# Reading the surface of Cmr5 with a minibinder

Let's begin with a tyrosine. It sits on a helix of our target, right beside a phenylalanine, offering a broad aromatic face to whatever comes near. The target is the CRISPR type III-B/RAMP module-associated protein Cmr5, from a Candidatus Bathyarchaeota archaeon, and facing it is a helical minibinder of 91 residues.

Here is the target sequence: MSPKKTGENGDKIPVSKSLLNGFFQLILERRLSEAERSLEEIETKIRAEGLNEFNRGFIRALKGILLMHRSNDQYVFLSSLNPNNIDALRKYYQEFTRDAGNMLHGDYDRGYFLAMAKYIYFMLKHAESSRKMGYHLY

And here is the starting binder: MTREERLERAYRKYLENRERIREIAREIVEEEGPEGEDPEVIDGRVDFMMAQFAAFVASPPEEAEELAKKNSRLIERLAERDEGILFEILE

This is the structural model for those sequences.
Amino acid sequence: MSPKKTGENGDKIPVSKSLLNGFFQLILERRLSEAERSLEEIETKIRAEGLNEFNRGFIRALKGILLMHRSNDQYVFLSSLNPNNIDALRKYYQEFTRDAGNMLHGDYDRGYFLAMAKYIYFMLKHAESSRKMGYHLY
Amino acid sequence: MTREERLERAYRKYLENRERIREIAREIVEEEGPEGEDPEVIDGRVDFMMAQFAAFVASPPEEAEELAKKNSRLIERLAERDEGILFEILE
Repeated sequence: MSPKKTGENGDKIPVSKSLLNGFFQLILERRLSEAERSLEEIETKIRAEGLNEFNRGFIRALKGILLMHRSNDQYVFLSSLNPNNIDALRKYYQEFTRDAGNMLHGDYDRGYFLAMAKYIYFMLKHAESSRKMGYHLY
Repeated sequence: MTREERLERAYRKYLENRERIREIAREIVEEEGPEGEDPEVIDGRVDFMMAQFAAFVASPPEEAEELAKKNSRLIERLAERDEGILFEILE
């Protein structure tokens, strides 16, 4: 069964959607010192509710996203998450979402994939908003 | 053996060998990245490579060829460095 949860419940994560999306927004705006502090807040809130393998994987993926943007080098895959390549982003979103729901994976891997899926979803929604506003206000 | 049972076995073999596989993945990341890179950055790249491999190991046959291509660096290095692990997972 594929519970296509694009509007998905998000209730597996002990962090609010608002806090998570705030972190992703800071990443996309390249406000990386603020993103780091946002991630520390997310980690603190998750630890306060008990750290399990799922949440450990979720946090690890968020850390990876931050570190990729701080580095002047490119991860091969993460550099291919180009906001200008919407088709590739949709394909990766589908793949990560499937892996996040694949119960053959251990909890750590599912948590990792979920965070990656949510990041790509955020990028897709951001790209869609930019395109719809592409008629330009200038 | 059912398809599901085969996939479960493959994933178990991956878990049993995860530390060794991660060492090999780290070699690749270190070779491809700049010298003196921040160890945490290296760890993040390794984490991602490991996640991609886990997705491959848990993939159904219909998707395995494409996922193998995405993991070709790690698969080739495993074949070179510790072929037995790769055979245990893919058998």

Every structure and binding outcome you will meet comes from computer prediction, not from measurement.

Our tyrosine is the target's Tyr112, and the binder lays its second helix across it. The first helix reaches a target loop around Leu104, while the third meets charged residues, including Lys91 and Glu95. At each step we make one mutation in the best design so far, which we call the baseline, and compare the two.

## D47N

We start in the binder's second helix. Asp47 forms a salt bridge with the target's Arg60 and rests against Tyr112. Introduced into this binder, D47N is a large setback for predicted binding.

The variant cannot be placed reliably on the target, so we have no new contacts to read. Asparagine is nearly the same shape as aspartate but neutral, which points to the charge as the likely loss.

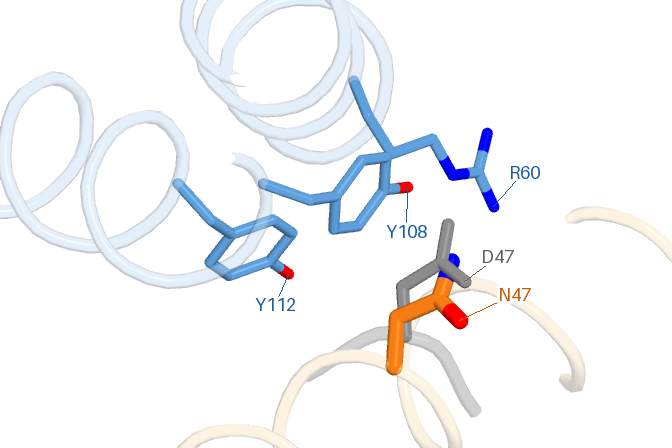
D47N near the target's Arg60, Tyr108 and Tyr112, with the old side chain gray, the new one orange and target residues blue. The close-ups each come from a single predicted structure, whose polar contacts are dashed; only those that persist from model to model count as bonds in the text.

## D47T

Now give that same aspartate, with its links to the target's Arg60 and Tyr112, a branched replacement. Once D47T is introduced, the design is predicted to become a much weaker binder.

Again the placement is uncertain. Threonine and asparagine can both form hydrogen bonds, yet neither offers the arginine an opposite charge. We keep Asp47.

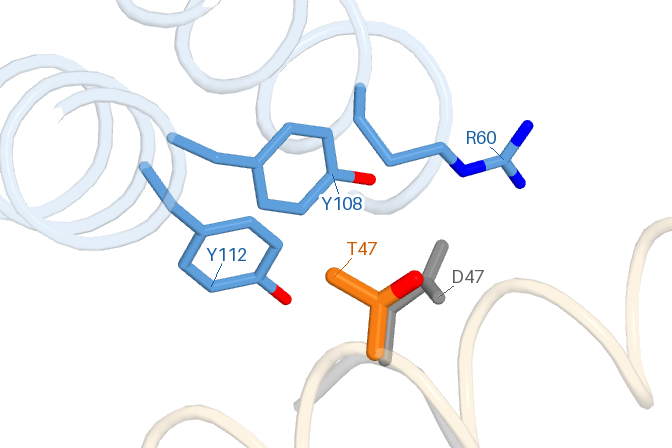
D47T with the target's Arg60, Tyr108 and Tyr112.

## A51F

One turn along, the binder's Ala51 nestles against the target's Tyr112 and Phe113. If A51F is tested, it is expected to come out far behind the baseline.

No dependable binding arrangement emerges. Aromatic rings often pair well, but they need room, and a spot that fits a methyl group probably cannot take a phenyl ring too.

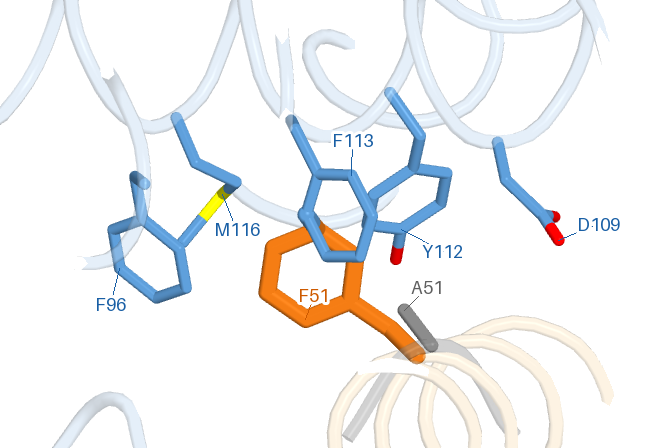
A51F among the target's Phe96, Asp109, Tyr112, Phe113 and Met116.

## A51G

What about going smaller, and removing the methyl that touches the target's Tyr112 and Phe113? For this binder, A51G is computed to be a severe setback.

Its position on the target is unresolved. Glycine gives up a nonpolar contact and tends to loosen helices, so alanine seems to sit between too much and too little.

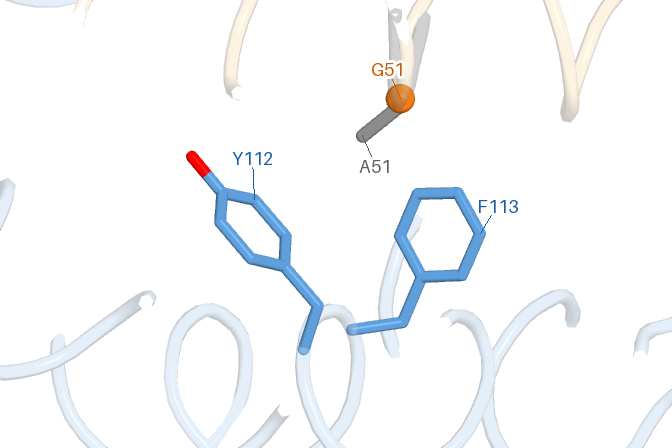
A51G, laid onto the earlier design's pose, with the target's Tyr112 and Phe113.

## Y11W

Over in the first helix, the binder's Tyr11 leans on the target's Leu104 and His105, and hydrogen bonds to Asp109 and the backbone of Gly106. With Y11W in place, the modelled binding becomes far weaker.

We get no trustworthy complex. Tryptophan is bulkier and lacks the hydroxyl, so it plausibly cannot reproduce tyrosine's combination of fit and hydrogen bonding.

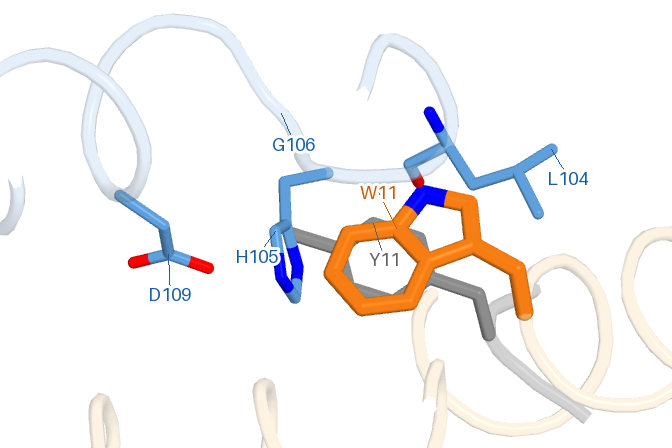
Y11W beside the target's Leu104, His105, Gly106 and Asp109.

## A58G

Ala58, late in the binder's second helix, makes a backbone hydrogen bond to the target's Asn102. Put to the test, A58G should fall well behind the baseline, according to the prediction.

The glycine only grazes Asn102 and Leu104, and the hydrogen bond is gone. Notice that a backbone contact can depend on the side chain, perhaps here because glycine lets the helix fray.

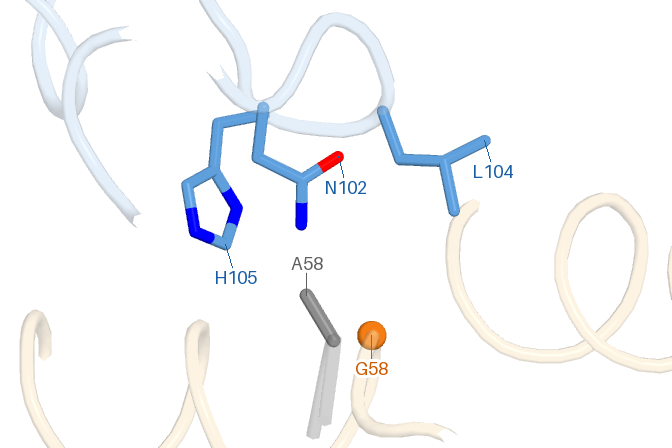
A58G with the target's Asn102, Leu104 and His105.

## R45K

Earlier in that helix, the binder's Arg45 lies against the target's Tyr75, with a backbone hydrogen bond as well. Introduced here, R45K is an improvement for predicted binding.

The lysine takes a different partner, settling against the target's Asp73 in a salt bridge. Elsewhere, the binder's Tyr11 gains a hydrogen bond to His105. Both side chains are positive, so the likely advantage is that lysine puts its charge in a better place. We carry R45K forward as our new baseline.

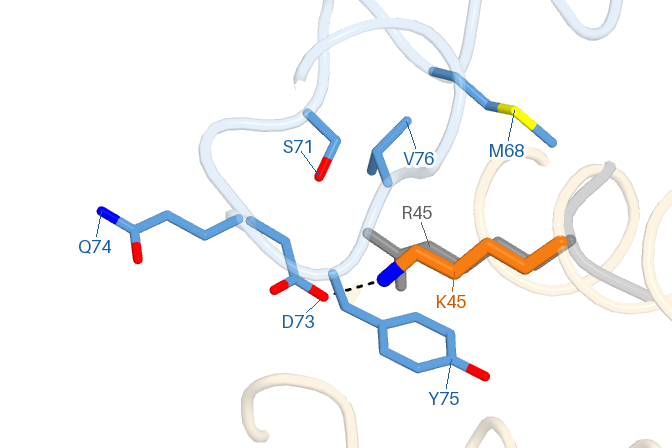
R45K near the target's Met68, Ser71, Asp73, Gln74, Tyr75 and Val76.

## F48H

In this baseline, the binder's Phe48 sits among the target's Met68, Phe77, Phe96 and Met116. Once F48H is introduced, we have a weaker binder in the prediction.

Histidine holds on to Phe77 alone, and the binder's Ala55 loses touch with the target's Phe113. A smaller, polar ring is presumably a poor filling for such an oily pocket, so phenylalanine stays.

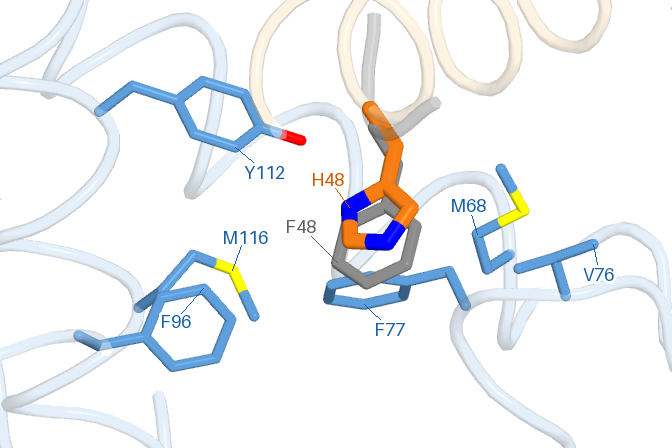
F48H with the target's Met68, Val76, Phe77, Phe96, Tyr112 and Met116.

## A58H

Back to the binder's Ala58, which now only brushes the target's Asn102, Leu104 and His105. If A58H is tested, it is predicted to land far behind the baseline.

Histidine does press against Leu104 and His105. But the binder's Tyr11 loses its hydrogen bond to His105, and Ala55 comes away from Phe113. The ring may be buying local contact by nudging the rest of the binder out of place.

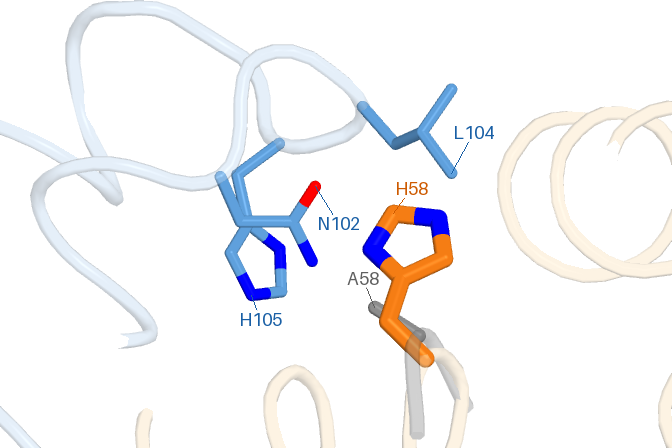
A58H against the target's Asn102, Leu104 and His105.

## E40R

Glu40, early in the binder's second helix, rests against the target's Leu67. In this design, E40R is a major setback for computed binding.

There is no reliable arrangement to inspect. Recall, though, the target's Arg60, and add Lys63, which paired with Glu40 in the starting design. Reversing the charge in that positive neighbourhood could well bring repulsion.

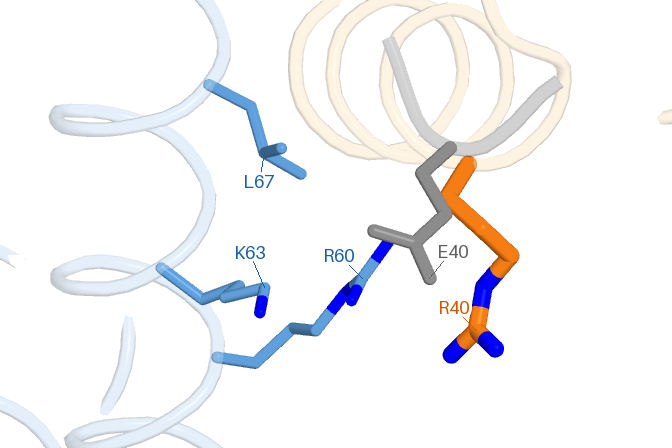
E40R, laid onto the earlier design's pose, with the target's Arg60, Lys63 and Leu67.

## A54I

The binder's Ala54, also in the second helix, makes only faint contact with the target's His105 and Asp109. Once it carries A54I, the design is expected to bind more weakly.

Isoleucine reaches the target's Phe113, while the hydrogen bond from the binder's Tyr11 to His105 disappears. Perhaps the branched side chain crowds its polar neighbours, though the contacts do not settle it.

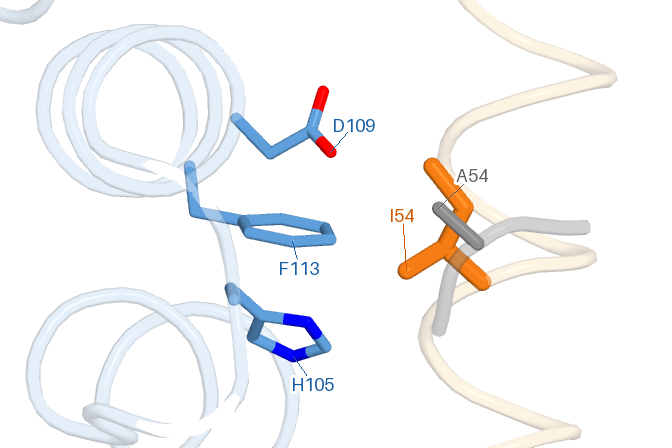
A54I with the target's His105, Asp109 and Phe113.

## D43F

Asp43, in the binder's second helix, just skims the target's Arg60. Set against the baseline, D43F should come out far behind in predicted binding.

The variant finds no convincing position. Even a lightly touching aspartate may supply useful negative charge near an arginine, or the ring may simply be too large. This step cannot separate the two.

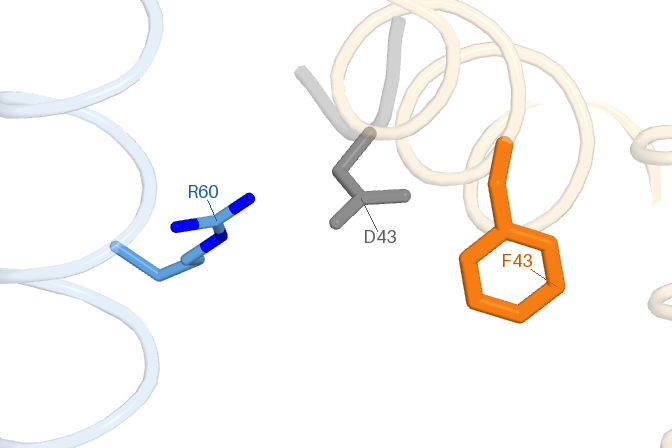
D43F, laid onto the earlier design's pose, with the target's Arg60.

## K45I

We return to the binder's Lys45, which lies against the target's Asp73 and forms a salt bridge with it. Introduced into the baseline, K45I is a large setback for modelled binding.

Isoleucine turns to the target's Met68, Tyr75 and Phe77, and the salt bridge goes, along with the bond between the binder's Tyr11 and His105. Those nonpolar contacts look sensible, but apparently cannot replace a well-placed positive charge. Lysine stays.

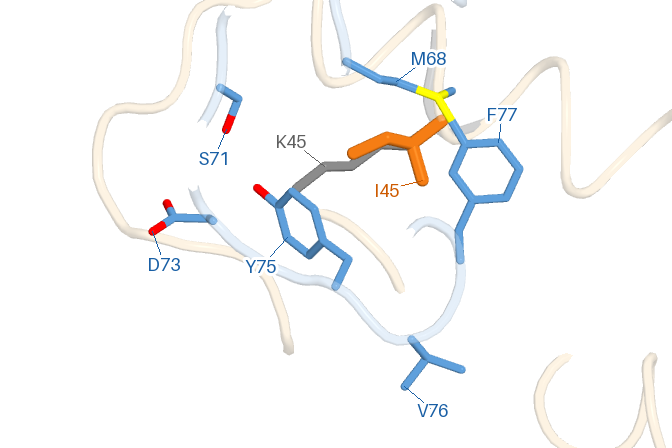
K45I among the target's Met68, Ser71, Asp73, Tyr75, Val76 and Phe77.

## A51G alongside Lys45

The binder's Ala51 still touches the target's Tyr112 and Phe113, and we try glycine again, now with Lys45 present. Once A51G is introduced, the predicted binding becomes much weaker.

This time we can see the contacts: glycine scarcely reaches Phe113 and has left Tyr112. That supports our reading that the little methyl group helps seat the helix.

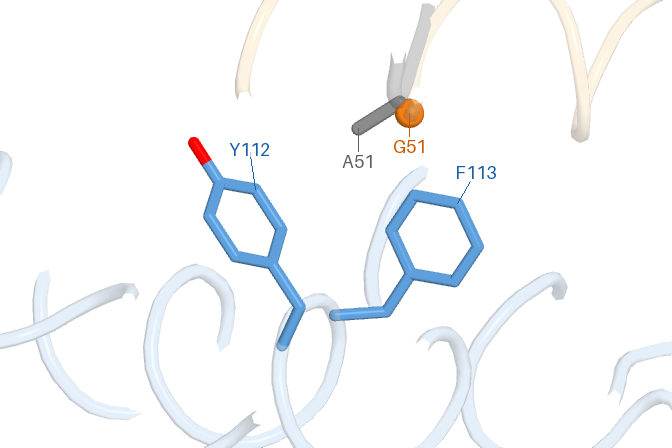
A51G with the target's Tyr112 and Phe113.

## E37L

Glu37, in the loop before the binder's second helix, sits close to the target's Asp73, negative beside negative. If E37L is tested, it is expected to finish far behind the baseline.

No well-defined complex results. You might think removing a like charge would help, and the contacts do not explain why it fails to. Possibly the loop needs a polar residue here.

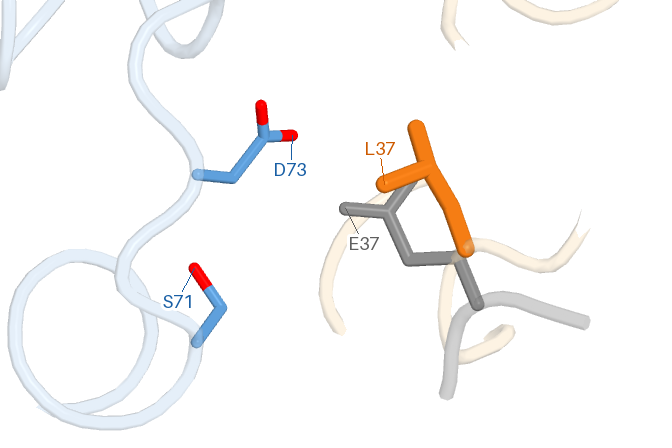
E37L, with the target's Ser71 and Asp73.

## A58Y

Consider again the binder's Ala58, at the fringe of the target's Asn102, Leu104 and His105. For predicted binding, A58Y proves a heavy setback.

The placement is too uncertain to interpret. Taken with histidine, tyrosine suggests that this corner has little room for a ring.

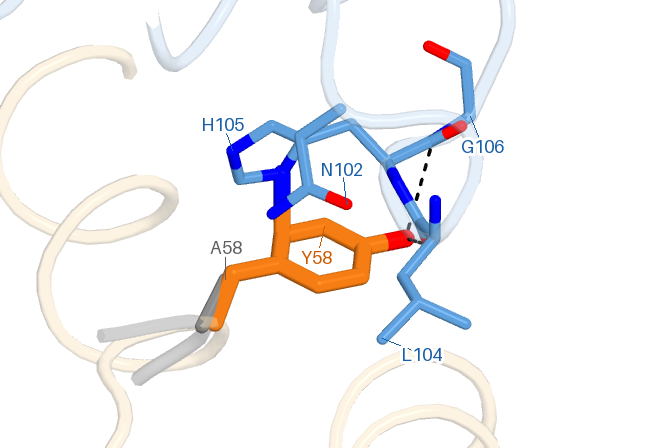
A58Y with the target's Asn102, Leu104, His105 and Gly106.

## A58T

Take the same alanine, still in glancing contact with the target's Asn102, Leu104 and His105, and make it threonine. Once A58T is introduced, the design is predicted to become a tighter binder.

Threonine hydrogen bonds to Asn102 and His105 and fits against Leu104 and His105. The binder's Tyr11 now touches Gly106 but drops its bond to His105, so that bond is evidently dispensable. A hydroxyl and a methyl on a compact frame seem to match this partly polar loop, without glycine's looseness or a ring's bulk. We keep A58T.

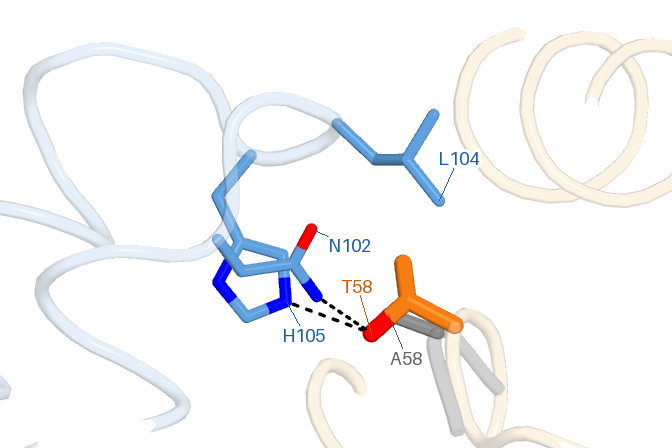
A58T with the target's Asn102, Leu104 and His105.

## The resulting design

Our best design combines R45K and A58T. It has a confidently modelled interface and is predicted to bind far better than the starting binder.

Its sequence is: MTREERLERAYRKYLENRERIREIAREIVEEEGPEGEDPEVIDGKVDFMMAQFAAFVTSPPEEAEELAKKNSRLIERLAERDEGILFEILE

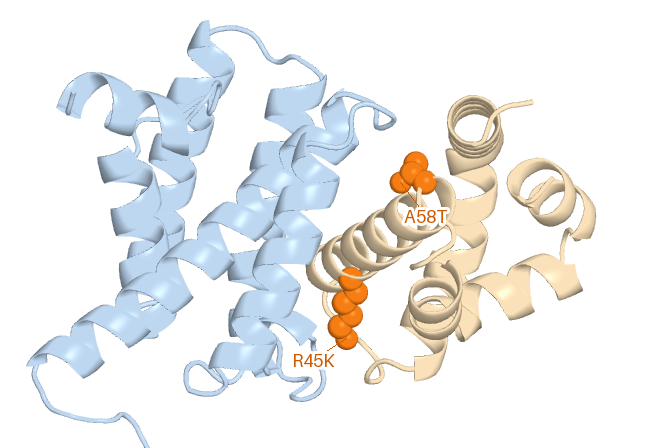
The whole final complex, with the target pale blue, the binder pale orange and the side chains that differ from the start as orange spheres.

## What this target wants

So what do the predictions favor? In the centre, they favor nonpolar side chains of matching size: the binder's Phe48 in the pocket formed by the target's Met68, Phe77, Phe96 and Met116, and Ala51 against Tyr112 and Phe113.

Around that centre, they favor complementary charge. The binder's Asp47 meets the target's Arg60, with acidic residues retained at binder positions 40 and 43, and Lys45 meets the target's Asp73. The binder's Arg18, Glu63, Glu66 and Lys70 form further salt bridges, though no step probes them.

At the target loop from Asn102 to Gly106, they favor side chains that both fit closely and hydrogen bond: the binder's Tyr11, which also reaches Asp109, and the compact Thr58.

They disfavor glycine or rings at binder positions 51 and 58, extra bulk at 11 and 54, a polar ring at 48, and giving up the charges at 37, 40, 43, 45 or 47. Above all, judge a mutation by the whole interface, because several here gain a local contact and are still predicted to bind more weakly.